A binder for this site on the major sperm protein of Bursaphelenchus faced a mixed chemical problem. Exposed greasy side chains lay beside acidic strands, an arginine and a loop offering backbone hydrogen bonds, and one small helical protein had to meet them all.

The target sequence: MPVTLEPHEERRGSIYALSNSSSYSNLAETFNLHTEILPNKPHEPTFKLGLEPIDGACFRIDQNHSEPAHIRIFLENNTDQRQTFKIKTTLTEKLRAKPPLGIIEPHSELSIRISYNAKEIPDGLHYIAIYHIKLTDQTDEELKDLREFWKKNPNFDGVRRIVLNFEIDFADE

The starting minibinder, 83 residues long: SERRARMRAIRAKARAVGEQVNAGTFTDAEAEAIVFESREDLRDFVVVALFNIADDSSLSPEKQEEYLQVLVGIVDIYKRRNQ

Here is the predicted structure of the unmutated complex.
Amino acid sequence: MPVTLEPHEERRGSIYALSNSSSYSNLAETFNLHTEILPNKPHEPTFKLGLEPIDGACFRIDQNHSEPAHIRIFLENNTDQRQTFKIKTTLTEKLRAKPPLGIIEPHSELSIRISYNAKEIPDGLHYIAIYHIKLTDQTDEELKDLREFWKKNPNFDGVRRIVLNFEIDFADE
Amino acid sequence: SERRARMRAIRAKARAVGEQVNAGTFTDAEAEAIVFESREDLRDFVVVALFNIADDSSLSPEKQEEYLQVLVGIVDIYKRRNQ
């Protein structure tokens, strides 16, 4: 059975502050920014990991082959403390992440493969949300089951949302 | 890796600009002093800065617009230098 991501369902906050700015519109046009930036909610802490791609990501769907579309994201822990992360998505049935949660050692990077298992473009706005918690005094035994750890420790230290885009890849001769 | 080093430098540059704007110490002279080796570096700098603005829930709309205007100014300087 493929590993599915946890669902991310929340009341959508307004992001109109940036999109209503003529300065933002200027920057978006200049650099052809076609992805929506989803701000954190007012009480959510700032994301503290390095992240690539730095904006949204695009799945290129090949309808001529059965293989899923894949993207890769990179998380970098530039702190002196271990960090655990967890990924949620709006596309729980169609997206897989490997790994969907894990630990990043201090001053280390971790790569995550995200797979889209459908061949149609989904309706609506879709994203992944990446959460992280700084680890301080936790023992290896406490961290043996990260899903349980996250259930017991819901107060995260940072979050970022990355919009997912989808294109049909026509491999015409 | 070179990719990580490049992105760390871009993130540091964006953070420094954001800190100076927040402190009210960012000047036109400082905008003129920023050098980008490529349009791709400038684009990645702008995107990083936009996420920094979006992620910071403590920013007022007025401060967000101030940051955005600074970014437009930095881009305008780059365009002028690379015509």

Every structure and binding outcome here was computed by a prediction model, not measured.

At the start, the binder's first helix faced target Glu52, Glu76 and Glu109. Its third helix crossed target Phe31, Ile37 and Ile54, and its fourth lay against target Ser23, Tyr24 and Leu27. Each round altered the baseline, meaning the best design so far.

Round 1 combined p.Arg8Tyr and p.Val47His. In the first helix, Arg8 had grazed target Glu76 and Asn78, while Val47 in the third rested on target Ile54. Grafting the pair onto the baseline loosened its predicted grip. Tyr8 found no lasting partner and His47 stayed on Ile54, but binder Arg43 lost its salt bridge and Ala54 its backbone hydrogen bond. Either change could have been responsible, and both were dropped.

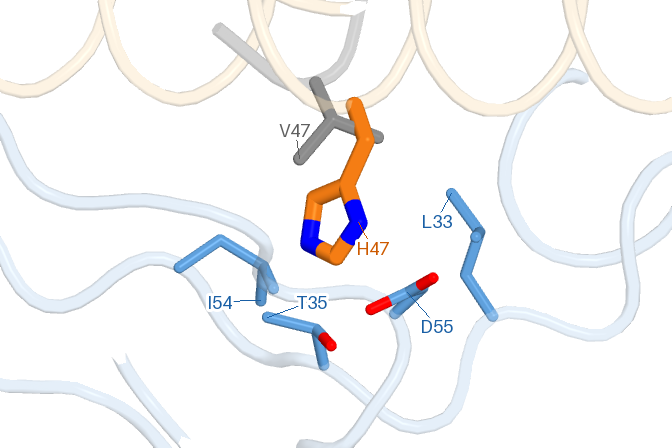
The p.Val47His change near target Leu33, Ile54 and Asp55, with the old side chain gray, the new one orange and target residues blue. In every panel, a dashed line is a polar contact in that particular model; some don't hold up in repeat predictions, and the text doesn't count them.

Round 2 made p.Arg39Trp and p.Phe51Asn in the third helix. Arg39 had touched target Phe31 and hydrogen-bonded to the Thr30 backbone, and Phe51 had lain against target Ile37, Ile54 and Arg160. Predicted affinity improved, and this became the baseline. Trp39 covered Thr30 and Phe31, while Asn51 hydrogen-bonded to the Ile54 backbone and still touched Arg160. The broad ring, the new polar bond or both may have helped.

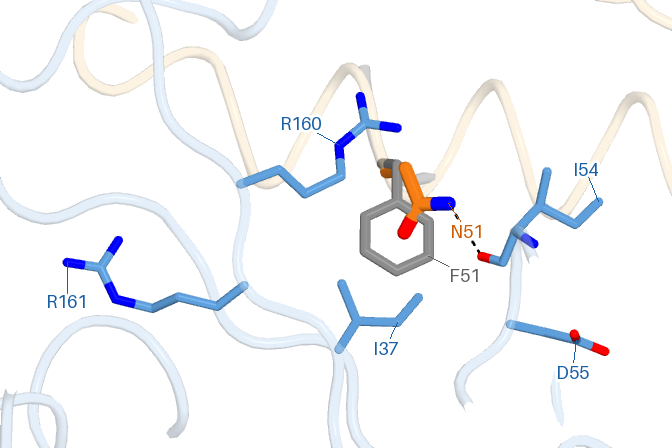
The p.Phe51Asn change beside target Ile37, Ile54 and Arg160.

Round 3 tried p.Gln69Phe in the fourth helix, where the glutamine only brushed target Ser23. According to the model, this likely had little effect on binding, so the baseline stood. The ring also just brushed Ser23, apparently finding little surface to bury.

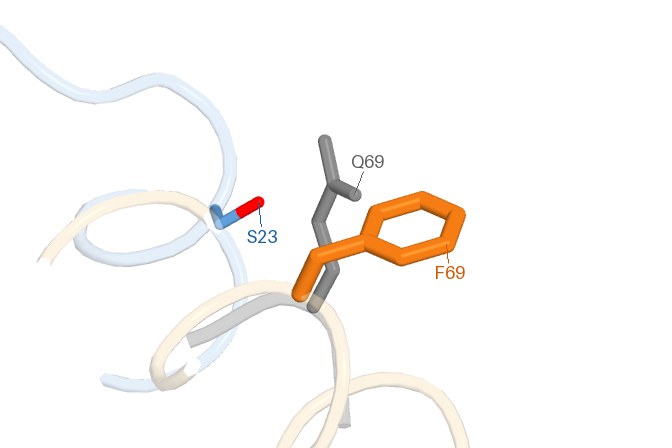
The p.Gln69Phe change next to target Ser23.

Round 4 introduced p.Asp55Lys in the third helix. Binder Asp55 had formed a salt bridge with target Arg160, touched Thr46 and made a backbone hydrogen bond to Asn40. This binder was predicted to be far weaker than the baseline and was discarded. It shifted on the target, bringing Lys55 against Phe74 and breaking salt bridges from binder Arg3 and Arg4. Placing a positive charge near Arg160 probably turned attraction into repulsion.

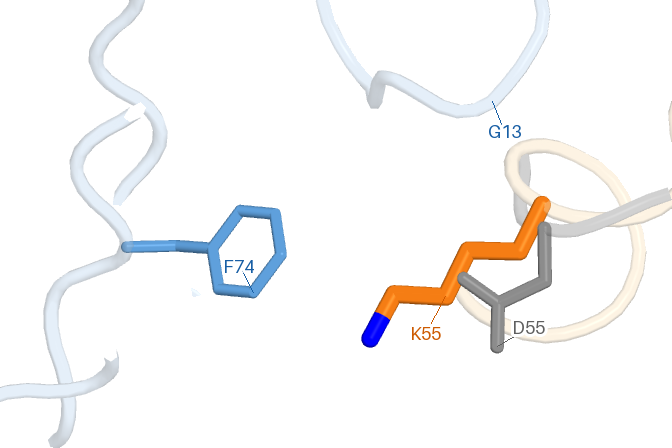
The p.Asp55Lys change with target Gly13 and Phe74, the old binder overlaid on the new pose.

Round 5 paired p.Trp39Phe with p.Ser57Lys. Trp39 had covered target Thr30 and Phe31, while Ser57, in a binder loop, touched target Pro42 and hydrogen-bonded to the backbone of His43 and Glu44. The modelled variant bound much more loosely and was set aside. Phe39 kept only Phe31, Lys57 kept only Pro42, and nearby bonds to target Asn40 vanished. Both the smaller ring and the missing hydroxyl were plausible causes.

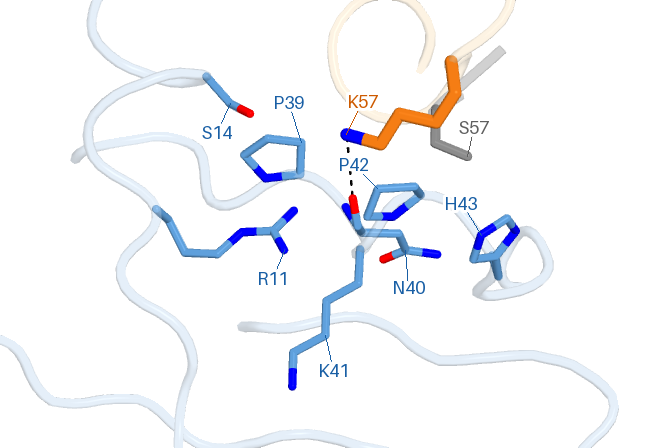
The p.Ser57Lys change beside target Asn40, Pro42 and His43.

Round 6 tested p.Arg4Lys and p.Asp55Tyr. Arg4, in the first helix, had paired with target Glu109, and binder Asp55 with target Arg160. Computed affinity was far lower than the baseline's, and neither change stayed. Lys4 preserved its salt bridge, while Tyr55 spread over target Ile37, Leu38, Pro39 and Arg160 and hydrogen-bonded to the target backbone. Those contacts may have been a poor trade for the charge pair, though the lysine could also have contributed.

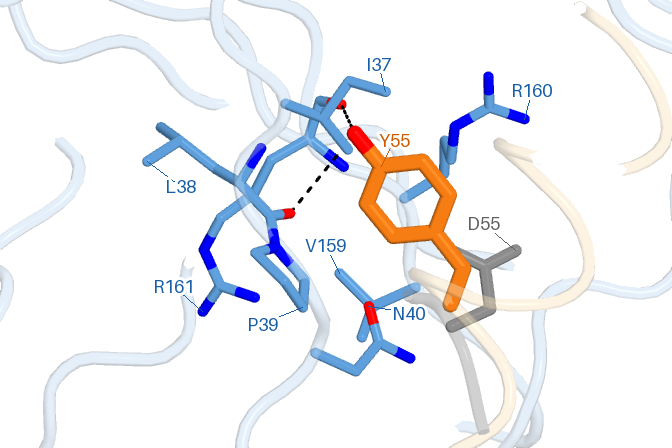
The p.Asp55Tyr change among target Ile37, Leu38, Pro39 and Arg160.

Round 7 brought p.Val72Ile and p.Ile77Glu to the fourth helix. Val72 had sat against target Ser23, Asn26 and Leu27, whereas Ile77 had no stable contact. Adding the pair improved the predicted grip, and both were carried forward. Ile72 kept the same neighbors, Glu77 stayed off the interface, and binder Leu68 gained contact with Ser23. Isoleucine may have fitted more snugly, but its effect was not separated from the glutamate's.

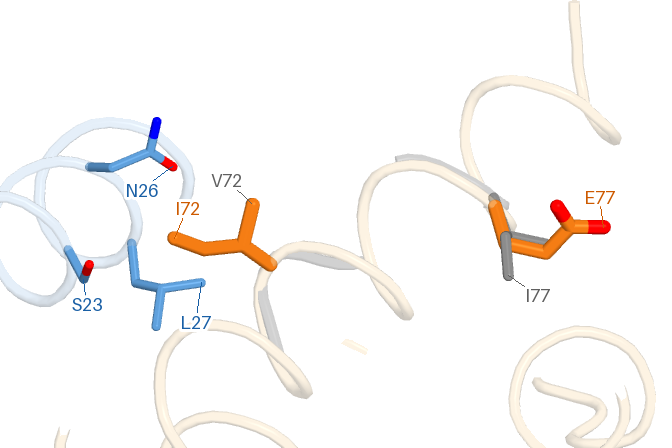
The p.Val72Ile and p.Ile77Glu changes, shown with target Ser23, Asn26 and Leu27.

Round 8 made p.Leu50Arg in the third helix, where leucine had rested on target Tyr24 and Ile37. Modelled affinity improved, giving a new baseline. Arg50 retained both contacts and added a hydrogen bond to Tyr24 and a salt bridge to the target's Asp55, while contacts along the first helix rearranged. Arginine probably suited the spot because its hydrocarbon stem could stand in for leucine while its tip reached polar partners.

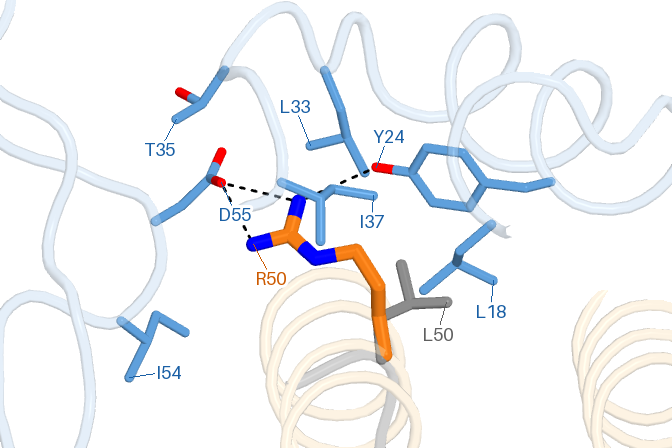
The p.Leu50Arg change among target Tyr24, Ile37 and Asp55.

Round 9 tried p.Arg4Thr. Arg4 by then lay against target Glu76 and Glu109, forming a salt bridge with the former. The model suggested that the change likely diminished binding, and it was dropped. Thr4 merely touched Glu76, so the acidic patch seemed to favor a long, positive side chain.

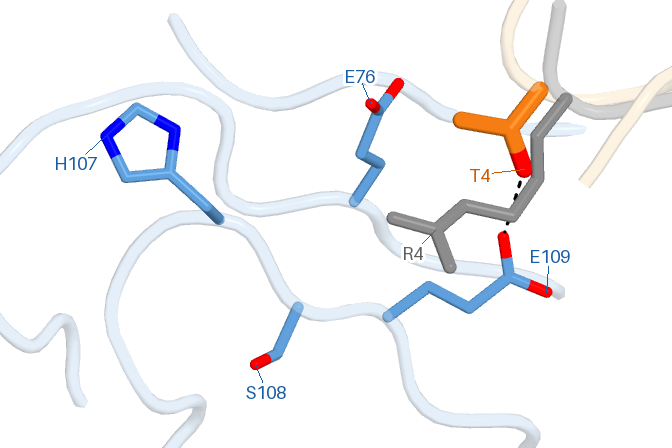
The p.Arg4Thr change near target Glu76 and Glu109.

Round 10 placed p.Val46Thr in the third helix, where valine had nestled against target Leu27 and Phe31. The resulting binder was predicted to be comparable to the baseline, which stayed. Thr46 held both contacts, presumably because threonine has nearly the same branched shape.

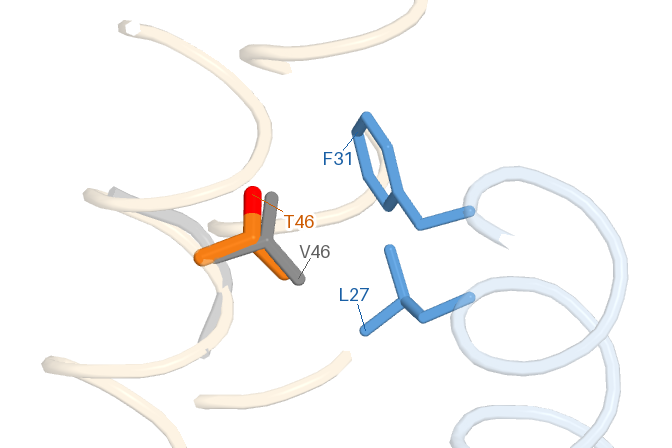
The p.Val46Thr change against target Leu27 and Phe31.

Round 11 combined p.Arg4Asn and p.Val46Glu, replacing the arginine at target Glu76 and Glu109 and the valine at target Leu27 and Phe31. The variant was expected to bind far more loosely and was rejected. The model could not place it reliably, leaving no contacts to interpret. A charge forced against greasy residues, on top of a lost salt bridge, was a reasonable guess at the cause.

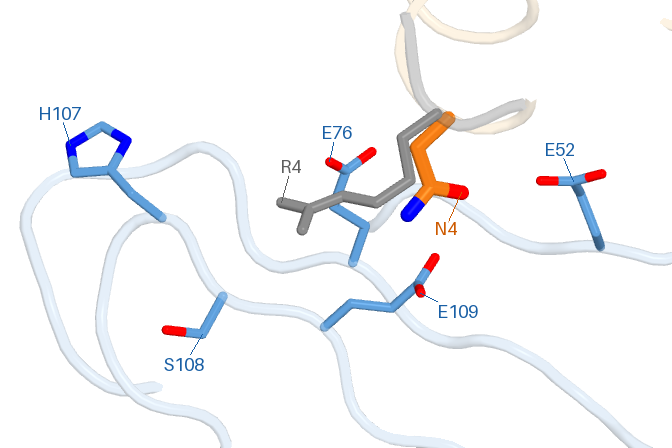
The p.Arg4Asn change near target Glu76 and Glu109, with the variant overlaid on the earlier pose.

Round 12 made p.Asp55Asn and p.Ile72Ser. Binder Asp55 had engaged target Arg160, Thr46 and the Phe47 backbone, and Ile72 had covered target Ser23, Asn26 and Leu27. Predicted affinity was lower, so the baseline held. Asn55 hydrogen-bonded to target Asn40 but made no salt bridge, and Ser72 hardly reached the target. Lost charge, lost bulk or both could have explained the decline.

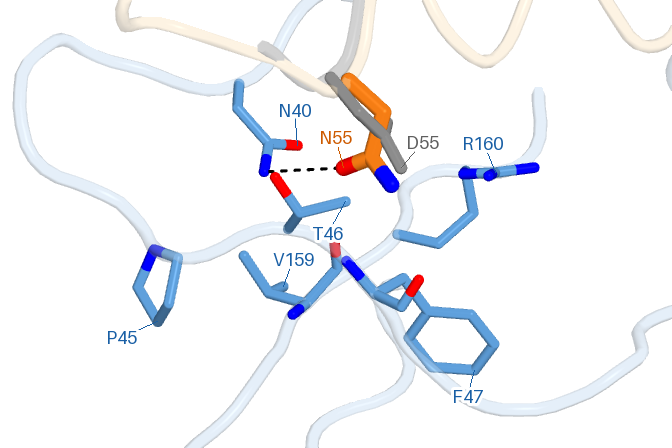
The p.Asp55Asn change among target Asn40, Thr46, Phe47 and Arg160.

Round 13 tested p.Leu68Phe and p.Ile72Leu in the fourth helix. Leu68 had touched target Leu18, Ser23 and Tyr24, next to Ile72 on target Ser23, Asn26 and Leu27. Grafting them in left the predicted grip about the same, and neither was kept. Phe68 additionally reached target Ser21 and Leu27, and Leu72 matched isoleucine's contacts. This surface seemed to tolerate other hydrophobic shapes without rewarding them.

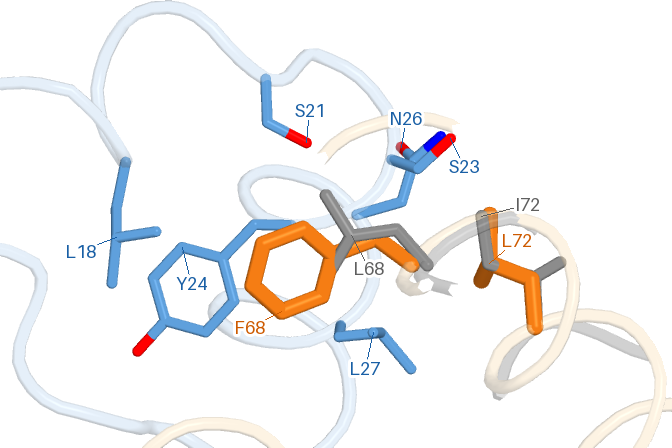
The p.Leu68Phe and p.Ile72Leu changes beside target Leu18, Ser23, Tyr24 and Leu27.

Round 14 paired p.Arg4Asn with p.Arg43Met. Arg4 had bridged to target Glu76, and Arg43, in the third helix, had leaned on target Phe31. Computed affinity worsened sharply, and the pair was discarded. No trustworthy arrangement emerged, so contacts could not explain the result. Round 11 shared both this behavior and p.Arg4Asn, which cast suspicion on that change without isolating it.

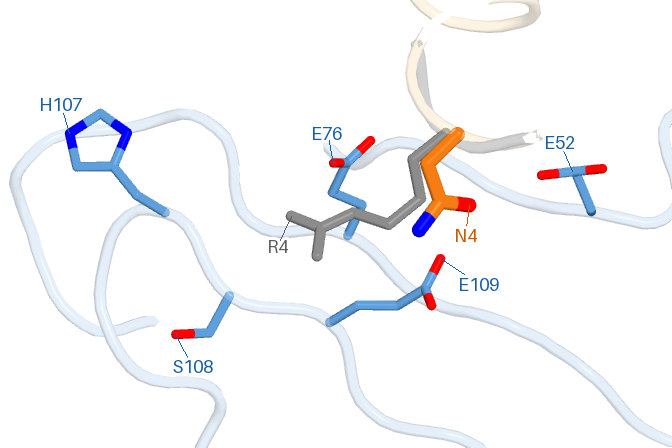
The p.Arg4Asn change with target Glu52, Glu76 and Glu109, this variant superimposed on the earlier pose.

Round 15 introduced p.Ala9Glu and p.Arg50Leu. Ala9, in the first helix, had no regular target partner, whereas Arg50 engaged target Tyr24, Ile37 and Asp55. By the model's account, the pair likely weakened binding, and the baseline remained. Glu9 found no partner either, and Leu50 kept the packing but lost the hydrogen bond and salt bridge. Together with round 8, this pointed to the value of arginine's polar tip.

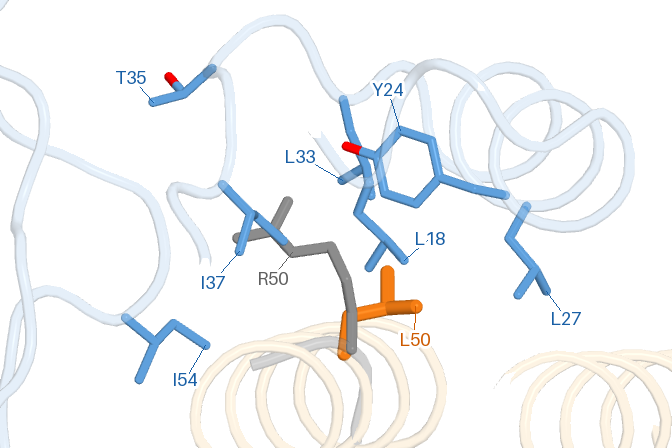
The p.Arg50Leu change near target Tyr24 and Ile37.

Round 16 made p.Asp44Tyr in the third helix, where aspartate had touched target Ile54. This binder was predicted to be much weaker than the baseline and was dropped. Tyr44 stayed on Ile54 and hydrogen-bonded to target Glu52, but binder Arg3 lost its packing against target Glu52 and Phe74 and its salt bridge to Glu109. The bulky ring may have disturbed more useful contacts than it supplied.

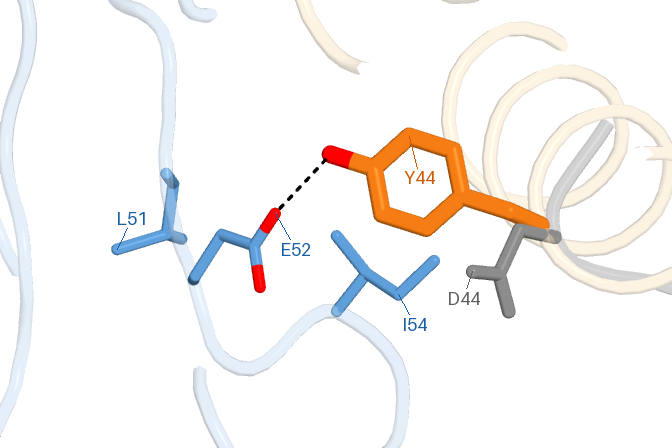
The p.Asp44Tyr change beside target Leu51, Glu52 and Ile54.

The best design overall came from round 8 and carried p.Arg39Trp, p.Leu50Arg, p.Phe51Asn, p.Val72Ile and p.Ile77Glu. It was predicted to bind far better than the starting design, with a confidently modelled interface.

Its sequence: SERRARMRAIRAKARAVGEQVNAGTFTDAEAEAIVFESWEDLRDFVVVARNNIADDSSLSPEKQEEYLQVLIGIVDEYKRRNQ

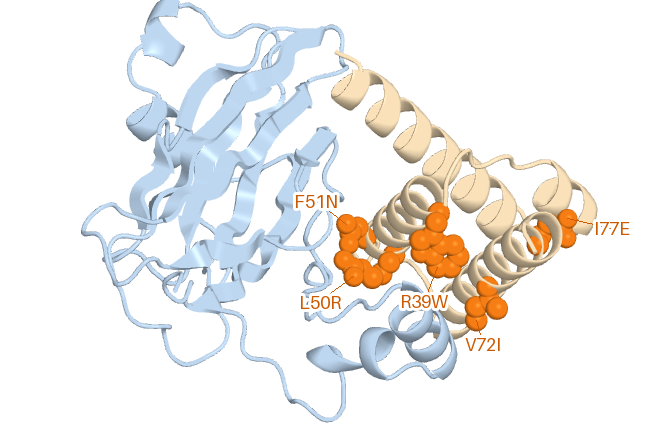
The whole final complex, with the target pale blue, the binder pale orange and side chains that differ from the start as orange spheres.

The predictions favored a hydrophobic center flanked by matched charges. At target Leu27 and Phe31, that meant a compact, uncharged side chain at binder position 46, either valine or threonine. Binder positions 68 and 72 suited sizeable hydrophobic residues, with some freedom of shape. Binder Trp39 over target Phe31 and Asn51 at the target's Ile54 backbone were favored as a pair, and the small binder Ser57 supplied hydrogen bonding to the target loop.

Among the binder's charges, the clearest preferences were arginine at 50 for target Tyr24 and Asp55, aspartate at 55 for target Arg160, and arginine at 4, alongside Arg3, Arg8 and Arg11, for the acidic strands. The predictions argued against reversing the charge at 55, putting a short neutral residue at 4 or placing tyrosine at 44. With less certainty, because they came in pairs, they also discouraged neutral residues at 55, glutamate at 46, lysine at 57 and serine at 72.